# Nanobody substitutions against a DUF2917 family protein

The target is a DUF2917 family protein from Betaproteobacteria.

Target sequence: MSTCREMTLRDGEILSLSHARGREITVLAGRLWITEEASNDDVWLEAGQHANLSGDGLAVIESVGASCVEIH

Starting nanobody, numbered sequentially along the chain: QVQLVESGGGLVQPGGSLRLSCAASGIISRILRMGWYRQAPGKQRELVARSKKSGNAYYADSVKGRFTISRDNDKSTVYLQMNSLKPEDTAVYYCNILYVDAYTEGASISWGQGTQVTVSS

Here is the predicted structure of the unmutated complex.
């Protein structure tokens, strides 16, 4: 992860996004578990996958292992 | 700032049942997700179950059909009902919560101290 030019997250590190609707999360390396306050289902992302956040409210991204992520 | 207290662990024979409880206290705006993990000696801590709001849960394959996570919304307490226990379920069980801090309105994770479950004849 030391070569990641985007955002690096350590194992277990979380990132909170308020007003997340319309944002896109792309996993460049590692894995993420995403919990949206407005959603009943969580999202599991592997490297190379993406998710579009659609809910009003808080979105919480949790890194599983070290990860490199891109947020648009 | 948030404290979690697990209880309900103990020694039980194979095939038996235990119900674990985890009570959260502190200044919490809202709880987003609650989960149970376990760690056996010499192994990494593994996810056992996660609950978001009532009714939506994820389970490890090794416990599906035997364990049920549930939540008491009024008391900020999460439970793990463990049925048909096997020696392989022996571990220290930890709860955690993902919550919104009432002061910062940011998300945080807190862990409990653990409760021992031993399944042996």
């Amino acid at each position: 992860m030391s070569t990641c030019r985007e955002m690096t997250l350590r194992d277990g590190e979380i990132l909170s996004l308020s007003h997340a609707r319309g944002r896109e999360i792309t996993v460049l390396a590692g894995r993420l578990w995403i919990t949206e306050e407005a959603s009943n289902d969580d999202v599991w992302l592997e490297a190379g996958q993406h998710a579009n956040l659609s809910g009003d409210g808080l979105a919480v991204i949790e890194s599983v292992g070290a990860s490199c992520v891109e947020i648009h | 700032q948030v404290q979690l207290v697990e209880s309900g662990g103990g020694l039980v024979q194979p095939g038996g049942s235990l119900r674990l409880s985890c009570a959260a206290s502190g200044i919490i705006s809202r709880i987003l997700r609650m989960g149970w993990y376990r760690q056996a000696p010499g192994k990494q801590r593994e996810l056992v179950a996660r609950s978001k709001k009532s009714g939506n849960a994820y389970y490890a394959d090794s416990v599906k059909g035997r364990f049920t996570i549930s939540r008491d919304n009024d008391k900020s307490t999460v439970y793990l009902q463990m049925n048909s226990l096997k020696p392989e379920d022996t571990a220290v069980y930890y709860c955690n919560i993902l919550y919104v801090d009432a002061y910062t309105e940011g998300a945080s994770i807190s862990w409990g101290q653990g409760t021992q479950v031993t399944v042996s004849s």

All structures and outcomes described here are computed predictions that have not been verified by measurement.

## Variant 1

Consider valine in place of the binder's Leu32 (CDR1) and lysine in place of Arg50 (CDR2). Leu32 rests against target Glu37, while Arg50 lies on target Trp33 and forms a salt bridge with Glu62. Relative to the parent sequence, predicted affinity is lowered.

Val32 touches target Thr35 instead, and Lys50 keeps Trp33 but loses the salt bridge. The effects of the two substitutions cannot be separated.

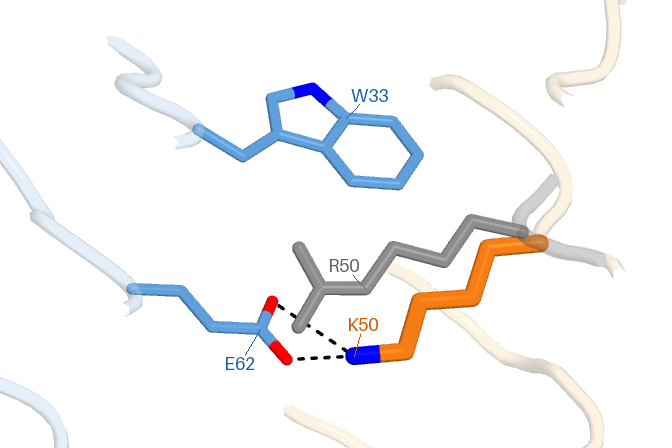
Lysine in place of Arg50 near target Trp33 and Glu62, with the old binder overlaid on the new pose (old side chain gray, new orange, target blue). Dashes in these pictures mark polar contacts in a single prediction; a bond that most other predictions lack is treated as absent in the text.

## Variant 2

In CDR3, the binder takes tryptophan in place of Ala107 and phenylalanine in place of Ser108. Ala107 sits against target Val60 and hydrogen-bonds through its backbone to Ser16, while Ser108 grazes target Ile14. The predicted effect on binding is a large reduction.

Trp107 reaches target Ile14, Ser16 and Leu58 but leaves Val60, and Phe108 finds no lasting partner. The indole may be too bulky for alanine's spot, though either substitution could contribute.

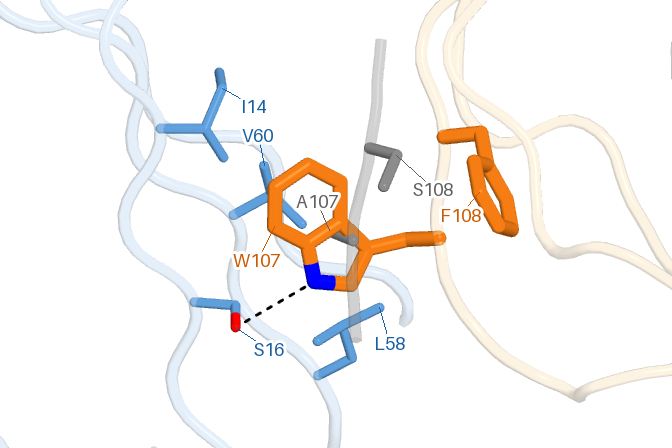
Tryptophan and phenylalanine in place of Ala107 and Ser108, with target Ile14, Ser16, Leu58 and Val60.

## Variant 3

This binder has glycine in place of Asn56 (CDR2) and isoleucine in place of Leu98 (CDR3). Asn56 hydrogen-bonds to target Asp41 and the Asn40 backbone, and Leu98 lies across target Thr35 and Val60. The modelled grip loosens.

Gly56 makes no stable contact, and Ile98 retains only Val60. The pose shifts, and binder Lys52 loses its bonds to the target backbone. Added flexibility from glycine or the different branching of isoleucine could be responsible.

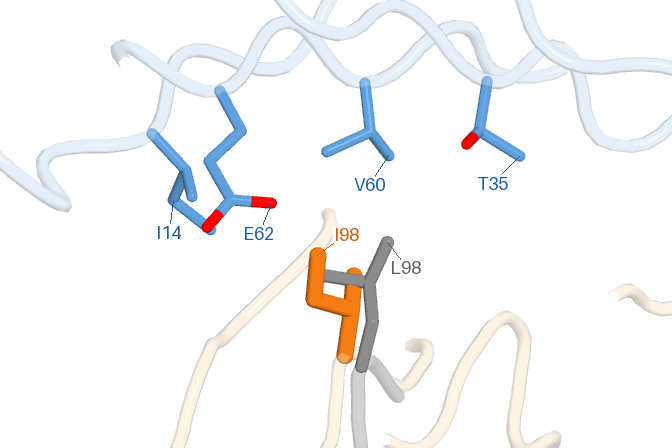
Isoleucine in place of Leu98, with target Ile14, Thr35, Val60 and Glu62.

## Variant 4

The binder's Arg33 (CDR1) hydrogen-bonds to target Thr35 and pairs with Glu62. With lysine in its place, the binder likely ranks far below the parent sequence.

Lys33 keeps the Thr35 bond but pairs with target Asp42 instead, and binder Lys52 loses its bond to the target's Glu36 backbone. Positive charge alone seems insufficient, so arginine's reach and flat guanidinium group probably matter.

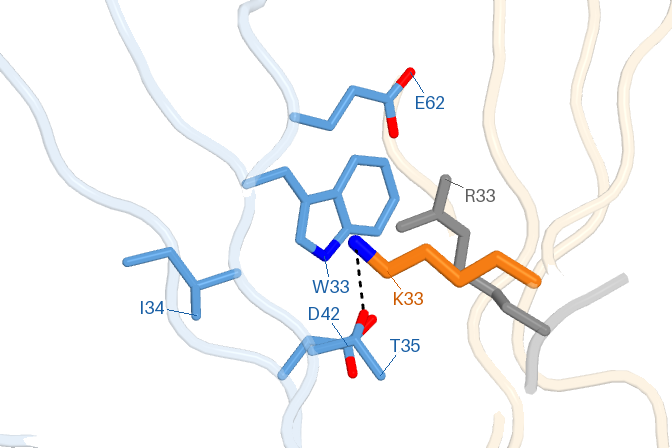
Lysine in place of Arg33, with target Trp33, Thr35, Asp42 and Glu62.

## Variant 5

Consider serine in place of the binder's Ala107, which contacts target Val60 and Ser16. Predicted affinity is lowered.

Ser107 hydrogen-bonds to Ser16, but the original backbone bond and the Val60 contact are gone. A methyl group probably suits the nonpolar valine better than a hydroxyl does.

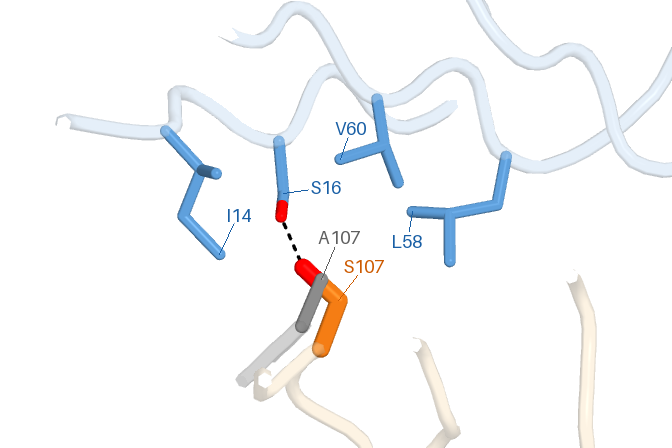
Serine in place of Ala107, with target Ile14, Ser16, Leu58 and Val60.

## Variant 6

The binder takes leucine in place of Gly106, a CDR3 residue that only brushes target Ser16. The predicted effect on binding is an improvement, and this variant becomes the parent sequence.

Leu106 settles against Ser16. It probably helps by covering surface that glycine cannot, and it may also make the loop less flexible.

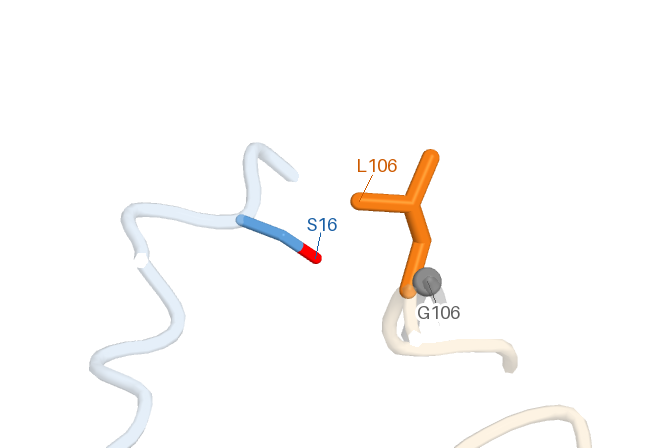
Leucine in place of Gly106, with target Ser16.

## Variant 7

This binder has tyrosine in place of Ala107, the neighbor of target Val60 and Ser16. Its computed grip on the target loosens.

Tyr107 lies against target Ile14 and Ser16, giving up Val60 and the backbone hydrogen bond. Binder Leu106 and Ile109 lose their own contacts with Ser16 and Ile14, which suggests that the ring displaces them.

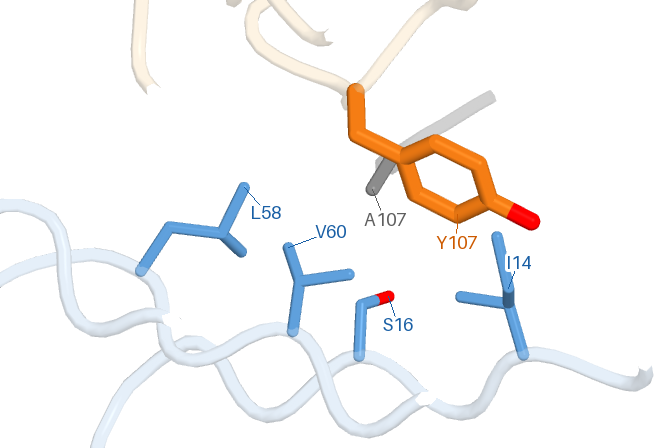
Tyrosine in place of Ala107, with target Ile14, Ser16, Leu58 and Val60.

## Variant 8

The binder's Lys52 (CDR2) hydrogen-bonds to the target backbone at Glu36 and Ser39, touches Asn40 and forms a salt bridge with Asp42. With alanine in its place, the binder likely ranks below the parent sequence.

Ala52 hardly reaches Asn40 and Asp42, and binder Leu106 and Ala107 lose contacts with target Ser16. Binder Lys53 and Ser54 gain bonds to the target's acidic loop, but apparently cannot replace a long, positive side chain.

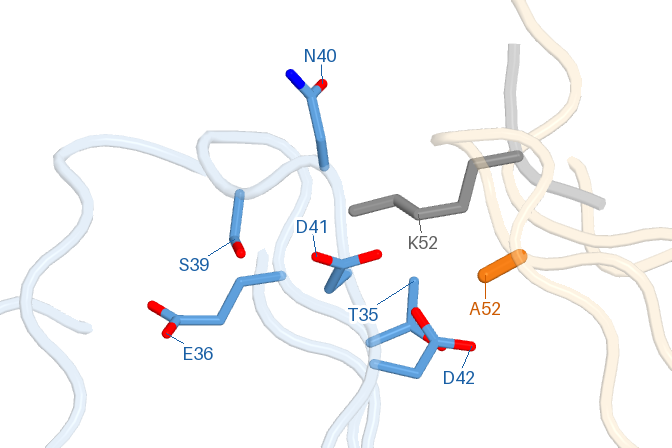
Alanine in place of Lys52, with target Glu36, Ser39, Asn40 and Asp42.

## Variant 9

Consider leucine in place of the binder's Arg30 (CDR1), which lies along target Glu37 and forms a salt bridge with it. Predicted affinity is sharply lowered.

Leu30 still touches Glu37 but cannot balance its charge, which is the likely cause. Binder Leu106 also slips off target Ser16.

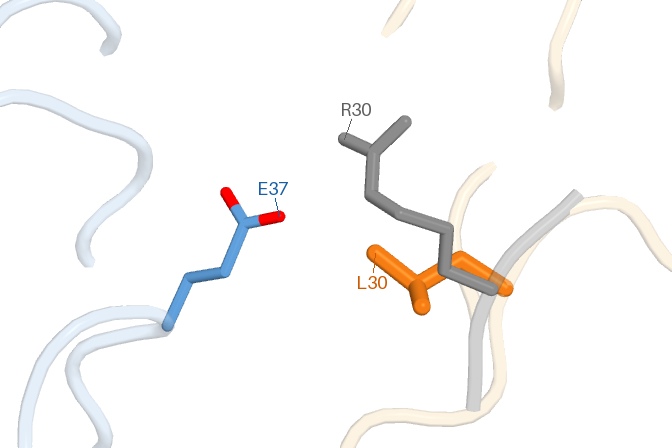
Leucine in place of Arg30, with target Glu37.

## Variant 10

The binder takes threonine in place of Leu98, which spans target Thr35 and Val60. The computed effect on binding is a large reduction.

Thr98 only skims Val60, and binder Tyr58 loses contact with target Trp33. A shorter, more polar side chain probably leaves this patch of the target's strands poorly covered.

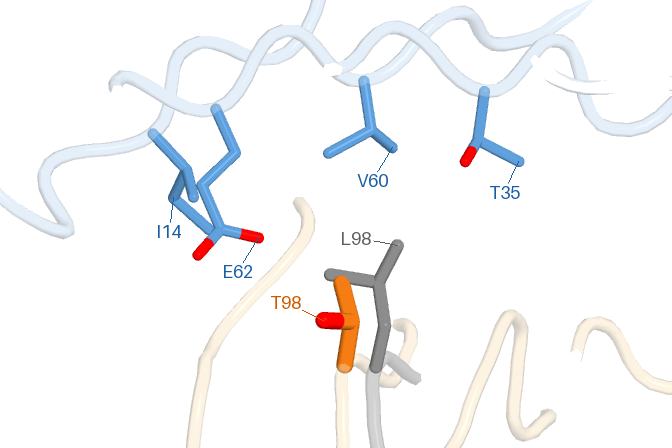
Threonine in place of Leu98, with target Ile14, Thr35, Val60 and Glu62.

## Variant 11

In CDR2, this binder has arginine in place of Lys52 and lysine in place of Tyr58. Lys52 engages target Asp42 and the nearby backbone, while Tyr58 rests on target Trp33. The predicted grip tightens, and both substitutions enter the parent sequence.

Arg52 keeps lysine's hydrogen bonds and salt bridge and adds a bond to the target's Asp41 backbone, while Lys58 only grazes Asp41. Binder Arg33 gains contact with target Trp33, and binder Arg50 switches from target Glu62 to Asp42. The extra hydrogen-bond donors of Arg52 may suit this loop, but neither substitution is tested alone.

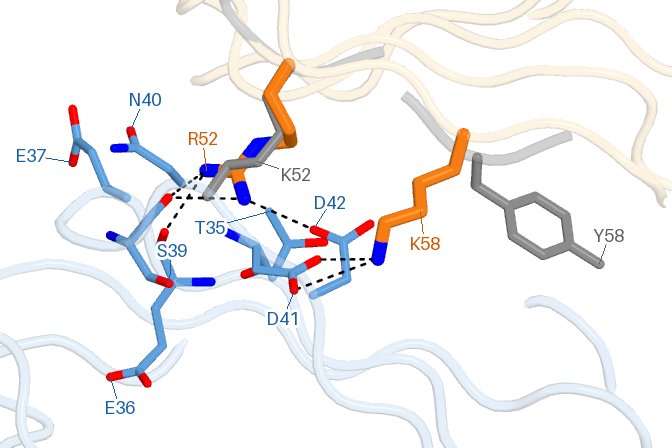
Arginine and lysine in place of Lys52 and Tyr58, with target Glu36, Ser39, Asp41 and Asp42.

## Variant 12

The binder's Arg50 now lies on target Trp33 and pairs with Asp42. With tyrosine in its place, the binder likely ranks above the parent sequence, and the substitution is carried forward.

Tyr50 fits against both residues, and the binder's framework Leu47 gains contact with target Trp44. Aromatic packing appears more useful here than a salt bridge, perhaps because binder Arg52 already pairs with Asp42.

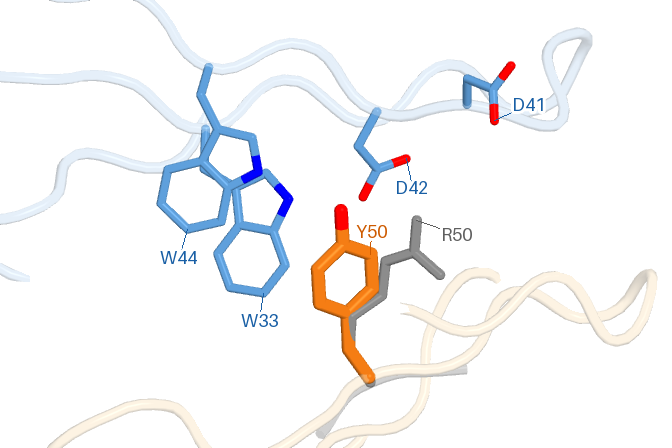
Tyrosine in place of Arg50, with target Trp33, Asp41, Asp42 and Trp44.

## Variant 13

Consider isoleucine in place of the binder's Ser108, which brushes target Ile14. Predicted affinity is neither raised nor lowered, and the parent sequence keeps serine.

Ile108 makes equally marginal contact, so its added hydrophobic surface probably goes unused.

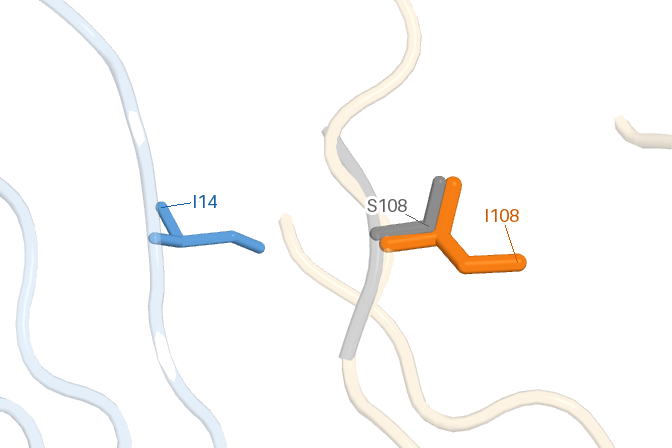
Isoleucine in place of Ser108, with target Ile14.

## Variant 14

The binder takes proline in place of Arg33, which engages target Trp33, Thr35 and Glu62. The predicted effect on binding is a large reduction.

The binder cannot be placed reliably on the target, so its new contacts are unknown. Proline lacks arginine's charge and hydrogen-bond donors, and may also distort the backbone.

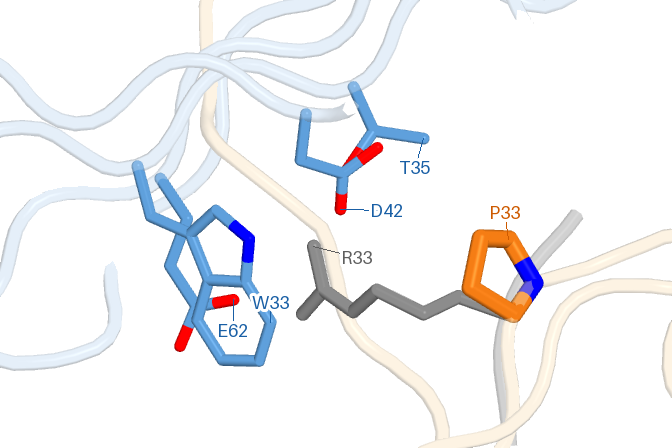
Proline in place of Arg33, overlaid on the earlier design's pose, with target Trp33, Thr35, Asp42 and Glu62.

## Variant 15

This binder has leucine in place of Tyr50 and isoleucine in place of Val100 (CDR3). Tyr50 contacts target Trp33 and Asp42, while Val100 scarcely reaches target Leu58. The modelled grip loosens greatly.

Ile100 now meets Leu58, but Leu50 retains only Trp33. Binder Leu47 leaves target Trp44, and binder Ala107 loses its bond to target Ser16. Loss of the ring, a nudge to CDR3, or both may explain the drop.

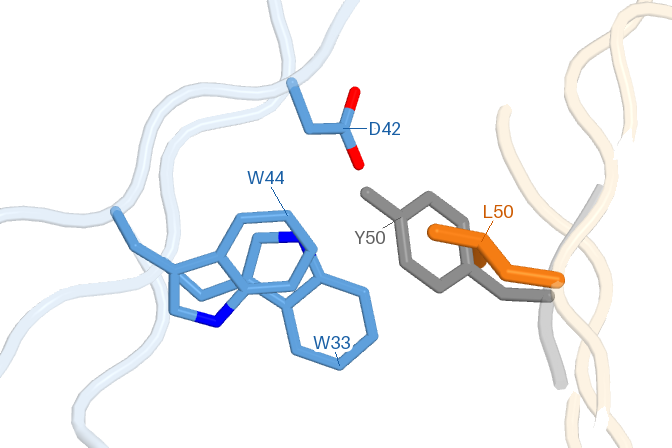
Leucine in place of Tyr50, with target Trp33, Asp42 and Trp44.

## Variant 16

The binder's Leu106 rests on target Ser16. With tyrosine in its place, the binder likely ranks alongside the parent sequence, which stays unchanged.

Tyr106 also covers Ser16, suggesting that either bulky side chain will serve. Binder Ser54 loses a hydrogen bond to target Asn40 at no evident net cost.

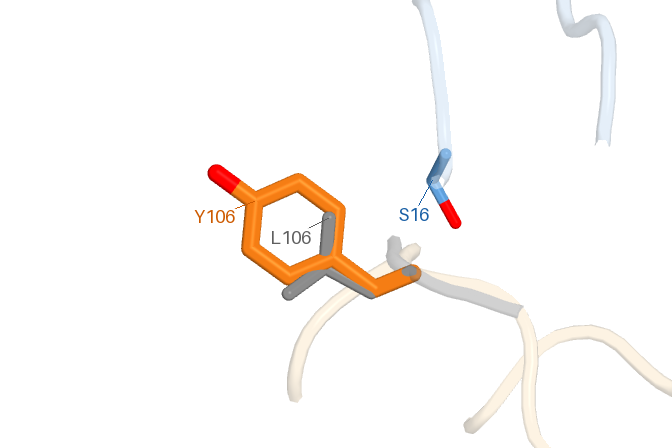
Tyrosine in place of Leu106, with target Ser16.

## Variant 17

Consider tyrosine in place of the binder's Arg30 and histidine in place of Arg33. These arginines pair with target Glu37 and Glu62, respectively. Predicted affinity is greatly lowered.

No dependable pose emerges. Removing positive charge opposite these glutamates is a plausible cause, consistent with the single substitutions at both positions.

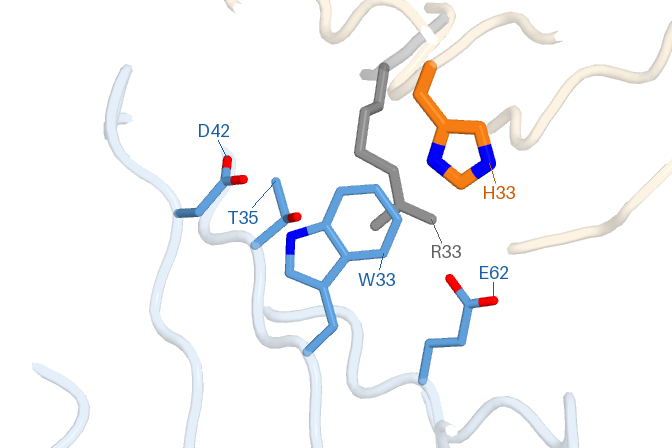
Histidine in place of Arg33, with target Trp33, Thr35, Asp42 and Glu62.

## Variant 18

The binder takes leucine in place of Glu105, a CDR3 residue with no persistent target contact. The predicted effect on binding is neutral, and glutamate stays.

Leu105 just grazes target Leu58. The position is probably too peripheral for this change to matter.

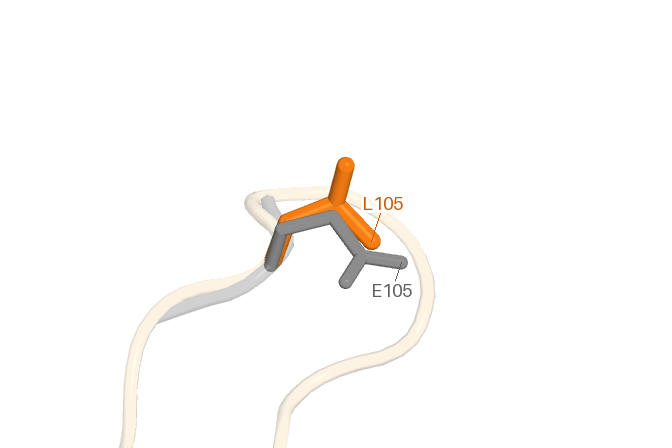
Leucine in place of Glu105, with no target residue close enough to be drawn.

## Variant 19

This binder has threonine in place of Asn56, which hydrogen-bonds to target Asp41 and the Asn40 backbone. The predicted grip neither tightens nor loosens, and asparagine stays.

Thr56 loses those bonds and only brushes Asn40, so they appear dispensable. The drop in variant 3 may therefore owe more to Ile98 or to glycine's flexibility.

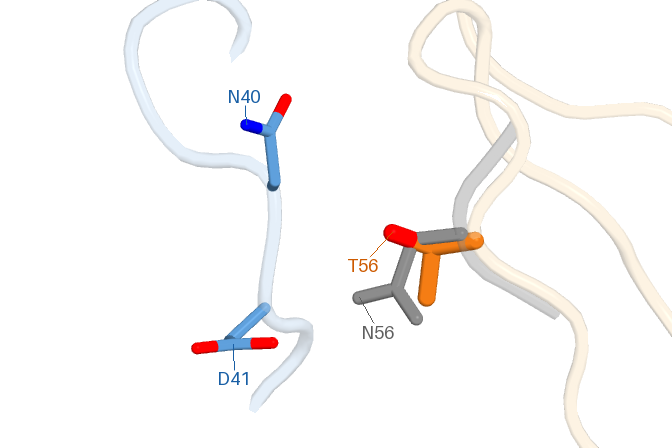
Threonine in place of Asn56, with target Asn40 and Asp41.

## Final design

The best design is variant 12, which carries Tyr50, Arg52, Lys58 and Leu106. It is predicted to bind far better than the starting nanobody, and its interface is modelled with confidence.

Final sequence: QVQLVESGGGLVQPGGSLRLSCAASGIISRILRMGWYRQAPGKQRELVAYSRKSGNAKYADSVKGRFTISRDNDKSTVYLQMNSLKPEDTAVYYCNILYVDAYTELASISWGQGTQVTVSS

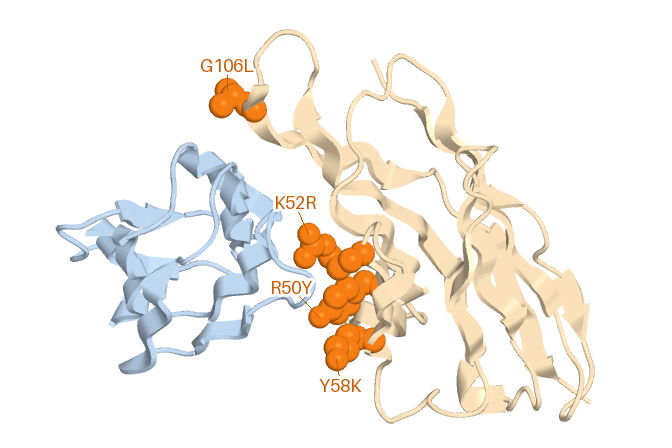
The final complex, with the target pale blue, the binder pale orange and side chains that differ from the start as orange spheres.

## What the predictions favor

Opposite the target's acidic residues, the predictions favor arginines on the binder: Arg30 for Glu37, Arg33 for Glu62 and neighboring Thr35, and Arg52 for Asp42 and the nearby backbone. The advantage of Arg52 over lysine is seen only together with Lys58.

Against the target's strands, they favor close packing. The binder's aromatic Tyr50 and aliphatic Leu47 together cover target Trp33 and Trp44. In CDR3, Leu98 spans target Thr35 and Val60, leucine or tyrosine at 106 covers target Ser16, a small Ala107 fits against target Val60, and Ile109 meets target Ile14. Leu47 and Ile109 are never varied, so their roles rest on modelled contacts alone.

The predictions argue against replacing the binder's CDR1 arginines (even with lysine at 33), trimming position 52 to alanine, shortening Leu98, or putting a polar or bulky side chain at 107. Threonine at 56, leucine at 105 and isoleucine at 108 are tolerated but bring no predicted gain.